Scientist: The target is the toxin HigB-1, with this sequence: MIKTFSDKSTKEFWDTGKSQRMPPANLRKASKKKLAMLNSATRLEDLRIPRGNRLEELHHDRRGQHSIAINDQFRVCFVWRDGDAYDVEITDYH

The starting minibinder is: SLEEDLAEMRKLKREMIELIRNRDLEGLKETLDELADVYRQSADVDEAFIELLGIFGALLKEAYKLGRDDAVEAVKEKYEEVL

Here is the predicted structure of the unmutated complex.
């Protein structure tokens, strides 16, 4: 389950379905679906399905985080802890 | 209607939880097929998708709890197929 967000725009989008800049308007449906997948996941490994999520452990300045892809440019980044997602953020990652 | 579609999906969810508990893998697979059909024919596929994700999460949670690896594989296979 999603417990916290690291970004006000991502939290507003999750709560209301509206976004100013992030996610871009053309990605709202895809972004909602990926956040819903994250919120519904029981185990981190469940997010490997579908394969298009491209579940990835992040490194360097995002060490301890994971991501799933919205598309080739945008990702949902998060910390996974004890069955829950923390510090959830939609990021431009191209 | 969307409300009728969601009610049917929730009914199938309850049935599948019992099938997992009763070790009825074939019944589970058949009911997963029914769920996929209701989802694909839904009046509002985007809203039915959100319900579908919640159902798959609940089924996986139950199968993990009971150590039913066969049920886990069946649910994941259907999840991959419909997404």

Where do they meet?

Colleague: The binder's third and fourth helices cover a mostly helical patch running from target Lys29 to Pro50. All structures and binding outcomes here are computed, not measured.

Scientist: Is F49M with L53F predicted to improve on the start, our baseline?

Colleague: No, it is roughly equal, so neither edit stays. On helix 3, binder Phe49 rests against target Lys33 and Met37, whereas Met49 meets Lys32 and Lys33. Binder Phe53 keeps leucine's contacts with target Ala36 and Met37, adding Lys33 and a backbone hydrogen bond to Ser40. Gains and losses may cancel.

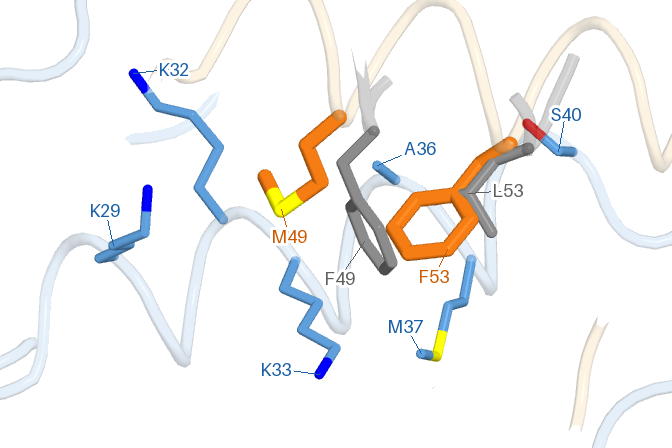
F49M and L53F near target Lys32, Lys33, Ala36, Met37 and Ser40, with old side chains gray, new ones orange and target residues blue. These views use one predicted model apiece and draw its polar contacts as dashes; the text counts only contacts that most of the models share.

Scientist: I'm deciding whether to order Y79V. Does it bind better or worse?

Colleague: Neither; predicted binding is about the same, and the baseline stands. Both side chains reach from helix 4 to target Ile49. Binder Glu80 gains a salt bridge to target Arg51, and binder Leu83 meets target Met37, without evident benefit.

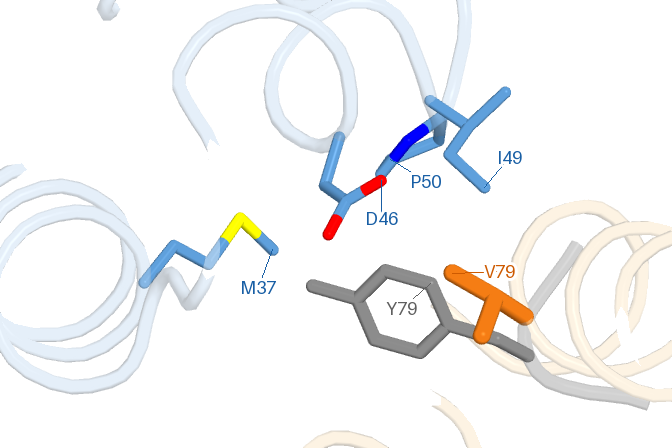
Y79V beside target Met37, Asp46, Ile49 and Pro50.

Scientist: What do you anticipate from Y64W with E80W?

Colleague: A large predicted decline. Binder Tyr64, on helix 3, lies against target Thr42, Arg43 and Asp46, hydrogen-bonding to the last, while Glu80 on helix 4 touches target Ile49. The variant cannot be placed reliably. Bulky tryptophans may crowd the interface, but neither can be singled out.

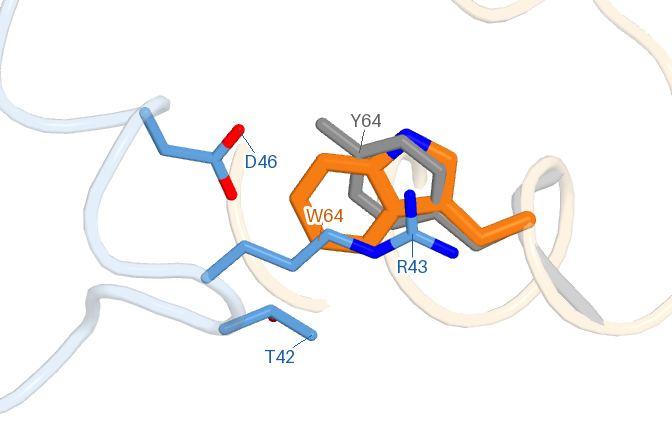
Y64W overlaid on the baseline's pose, near target Thr42, Arg43 and Asp46.

Scientist: Is E47W with E80V an improvement?

Colleague: No, a predicted step backward. Tryptophan cannot reproduce the salt bridge from binder Glu47, on helix 3, to target Lys32, and valine shortens the side chain facing target Ile49. The variant's placement is uncertain, leaving the cause open.

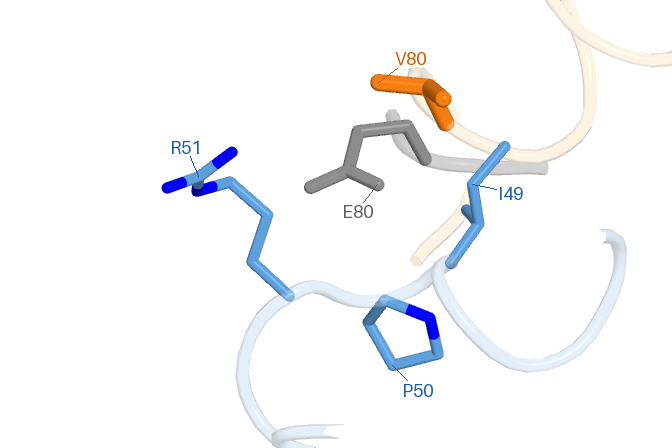
E80V beside target Ile49, Pro50 and Arg51.

Scientist: Does Y64D bind better or worse?

Colleague: Worse; predicted binding drops. No dependable pose emerges, but aspartate removes the binder's aromatic ring and would bring negative charge toward target Asp46, the tyrosine's hydrogen-bond partner. Either could hurt.

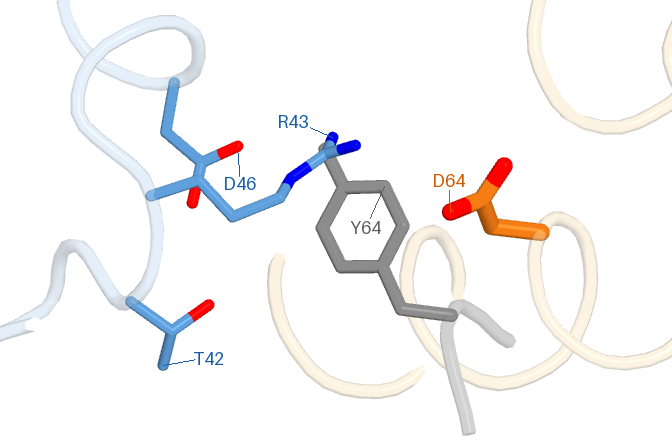
Y64D near target Thr42, Arg43 and Asp46.

Scientist: What would you expect from G57P with K61M?

Colleague: A steep predicted decline. Binder Gly57 only grazes target Ser40 and Thr42, and binder Lys61 grazes Thr42. The variant has no trustworthy pose. Proline may distort helix 3, since it cannot donate a backbone hydrogen bond, though its effect is not separated from methionine's.

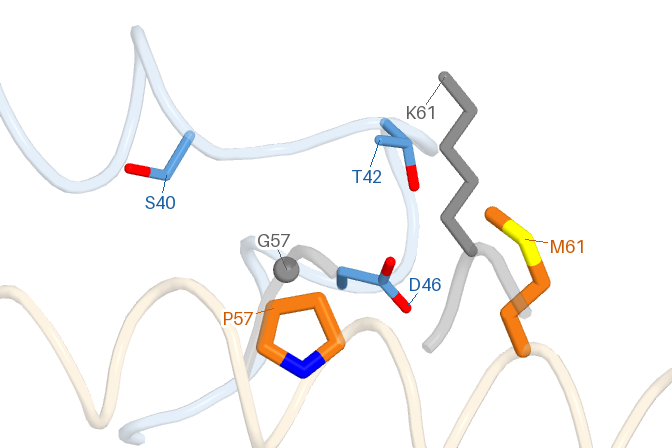
G57P and K61M near target Ser40, Thr42 and Asp46.

Scientist: Does Y79M improve on the baseline?

Colleague: Yes, a large predicted improvement, making it the new baseline. Binder Met79 contacts target Ile49 as tyrosine does, and binder Asp46 now also packs against target Lys29. Flexible, nonpolar methionine may fit around the isoleucine better, but the contacts hardly explain so large a gain.

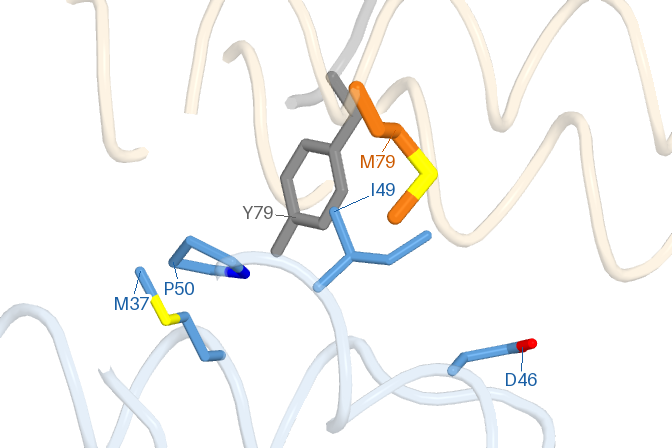
Y79M beside target Met37, Asp46, Ile49 and Pro50.

Scientist: Suppose I order I50Y with L53V. Better or worse?

Colleague: Better; predicted binding improves, and both edits join Met79 in the baseline. On helix 3, Tyr50 keeps isoleucine's contacts with target Lys32 and Lys33 and adds Ala36. Binder Val53 keeps target Ala36 but loses Met37, and binder Glu47 loses its salt bridge. A broad ring may suit the lysines' hydrocarbon stems, with valine making room, but the credit belongs to the pair.

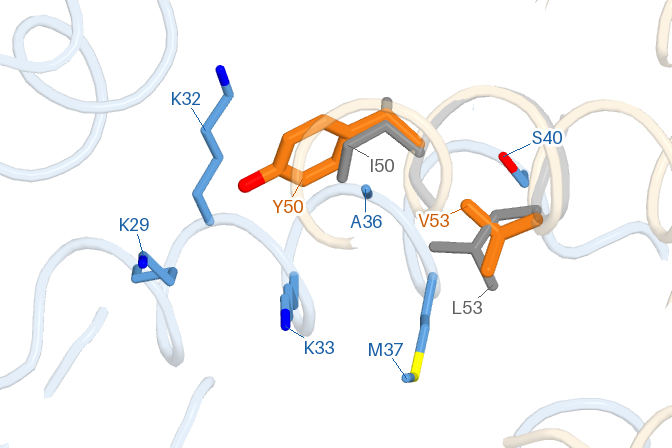
I50Y and L53V near target Lys32, Lys33, Ala36 and Met37.

Scientist: What outcome do you anticipate for M79V?

Colleague: A decline in predicted binding. Valine still touches target Ile49, while contacts shift elsewhere, with binder Leu60 leaving target Asp46. Methionine may offer a fit that neither short valine nor rigid tyrosine achieves.

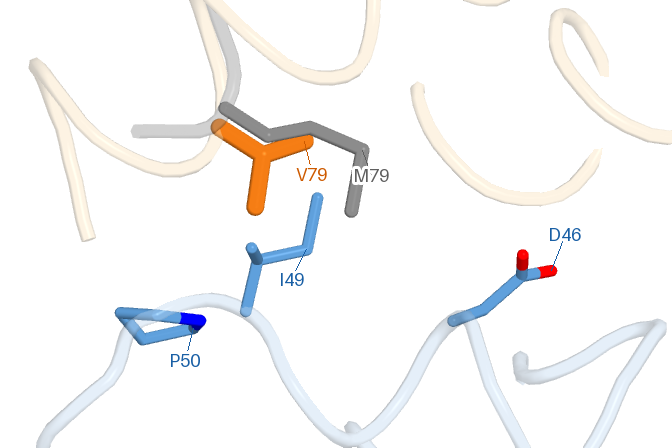
M79V beside target Asp46, Ile49 and Pro50.

Scientist: Is G54T predicted to be an improvement?

Colleague: No, roughly equal, so glycine stays. Either residue on helix 3 only brushes target Ser40, suggesting a peripheral position. Binder Val53 trades target Ala36 for Met37.

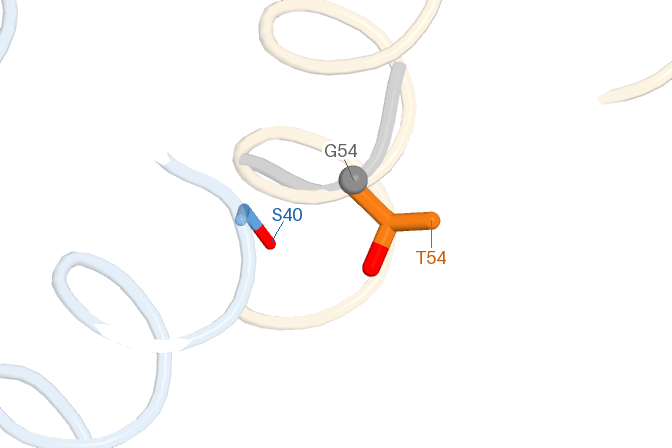
G54T near target Ser40.

Scientist: Does K76E with E80R bind better or worse?

Colleague: Far worse, by prediction. Both helix 4 positions still touch target Ile49, but the salt bridge from binder Lys76 to target Asp46 disappears. Reversing that charge plausibly hurts, although binder Arg80 may contribute.

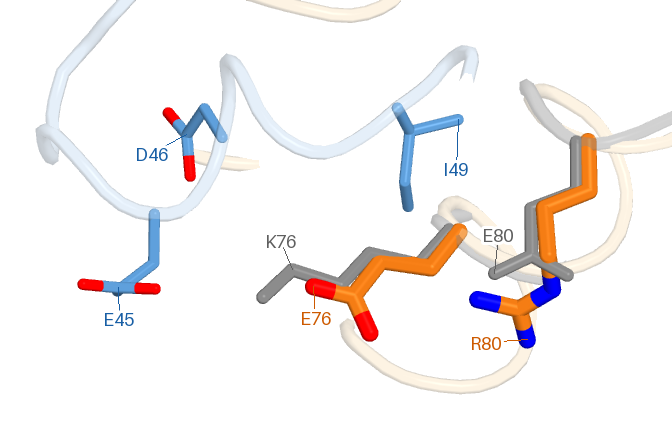
K76E and E80R near target Glu45, Asp46 and Ile49.

Scientist: What would D46H with L60F do?

Colleague: Predicted binding falls sharply. On helix 3, binder Asp46 forms salt bridges with target Lys29 and Lys33, which histidine scarcely reaches. Binder Phe60 contacts the target's own Asp46, as leucine does, but binder Lys76 loses its bridge there. Losing charge pairs at both ends of the site may explain the fall.

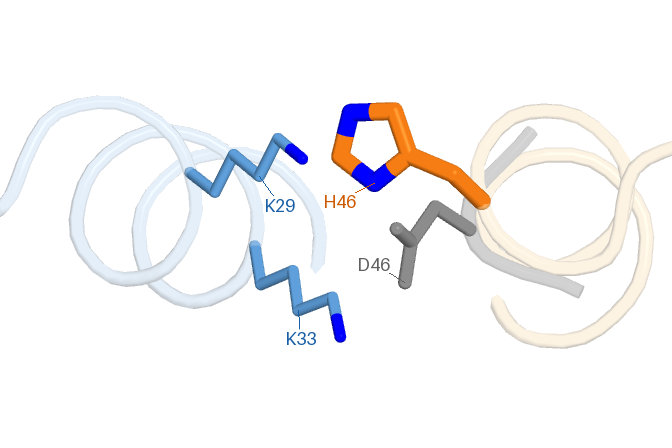
D46H near target Lys29 and Lys33.

Scientist: Is D46Q an improvement?

Colleague: No, a predicted step backward. Binder Gln46 still leans on target Lys29, but the salt bridges to Lys29 and Lys33 are gone. Together with the histidine variant, this suggests that negative charge matters here, beyond polarity alone.

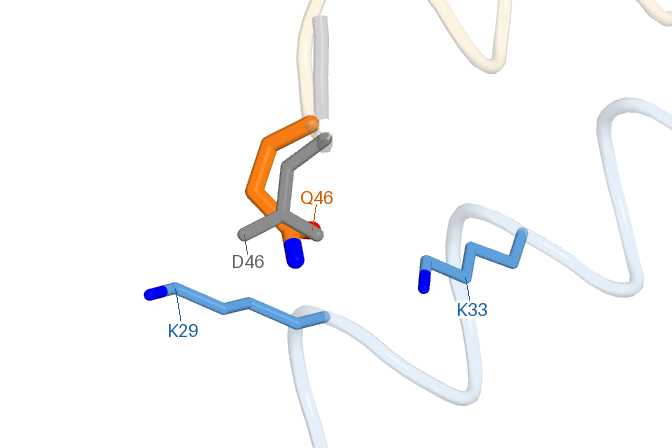
D46Q near target Lys29 and Lys33.

Scientist: If I order V53N, should I expect better or worse binding?

Colleague: Worse; modelled binding drops. Valine's packing against target Ala36 gives way to hydrogen bonds with that residue's backbone and Ser40, plus contact with Met37. Those bonds may not repay the cost of stripping water from asparagine.

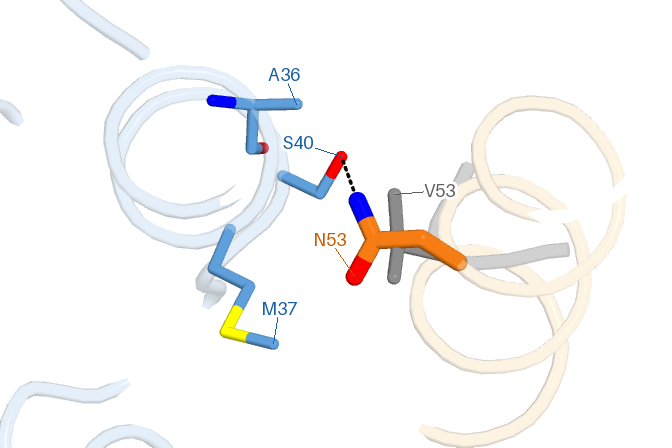
V53N near target Ala36, Met37 and Ser40.

Scientist: What do you anticipate for K61E?

Colleague: A predicted decline. Both side chains merely skim target Thr42. Binder Gly57 gains a backbone hydrogen bond to that threonine, and binder Glu80 moves from target Ile49 to Pro50 and Arg51. These contacts offer no clear explanation; longer-range repulsion from target Asp46 is one possibility.

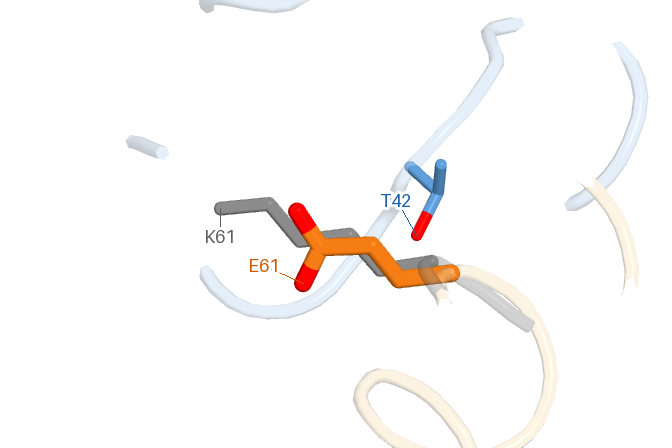
K61E near target Thr42.

Scientist: Does G54Q with K76E improve on the baseline?

Colleague: No, a large predicted step backward. Binder Gln54, like glycine, hardly meets target Ser40. Binder Glu76 keeps target Ile49 but puts a negative charge beside target Asp46, replacing the salt bridge. Both variants carrying K76E fare badly, which points to that reversal without isolating it.

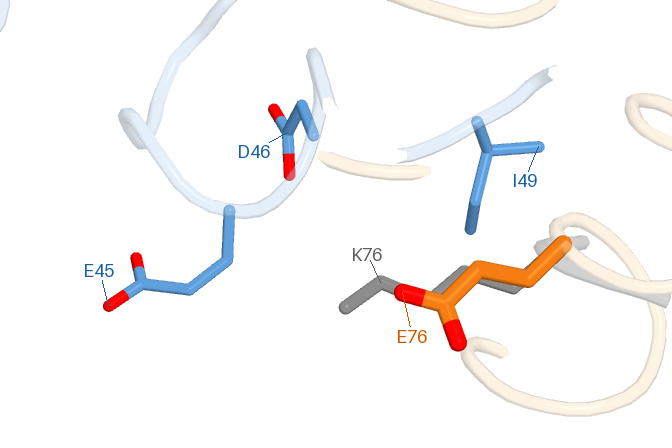
K76E near target Glu45, Asp46 and Ile49.

Scientist: Does K76G bind better or worse?

Colleague: Worse; computed binding drops. Glycine loses the bridge to target Asp46 and nearly all contact with Ile49, and it may loosen helix 4. Lysine seems to supply both charge pairing and packing.

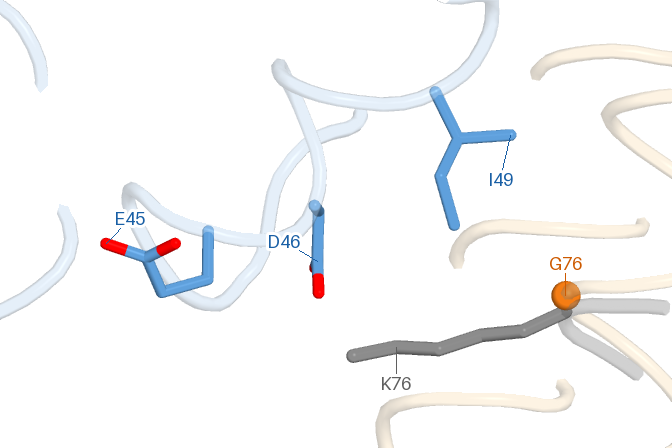
K76G near target Glu45, Asp46 and Ile49.

Scientist: Which variant ranks highest overall?

Colleague: The one carrying I50Y, L53V and Y79M. It is predicted to bind far better than the start, with a confidently modelled interface. Its sequence is: SLEEDLAEMRKLKREMIELIRNRDLEGLKETLDELADVYRQSADVDEAFYELVGIFGALLKEAYKLGRDDAVEAVKEKMEEVL

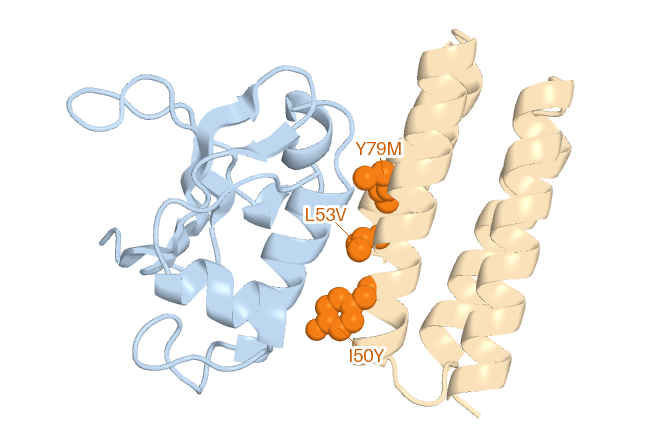
The final complex, with the target pale blue, the binder pale orange and the side chains changed by I50Y, L53V and Y79M as orange spheres.

Scientist: So what does this target want from a binder?

Colleague: The predictions favor complementary charges at both ends of the site: binder Asp46 facing target Lys29 and Lys33, and binder Lys76 facing target Asp46. Between them, they favor aromatic Tyr50 paired with small, nonpolar Val53 around target Ala36, alongside binder Phe49 against target Lys33 and Met37. Binder Tyr64 supplies a ring and a hydrogen bond at target Asp46, and flexible Met79 outranks tyrosine and valine against target Ile49.

They disfavor removing either salt-bridging charge, or putting asparagine at binder position 53 or an acid at 61 or 64. More tentatively, since the evidence comes from paired edits, they argue against proline within helix 3 and tryptophans at binder positions 47, 64 and 80.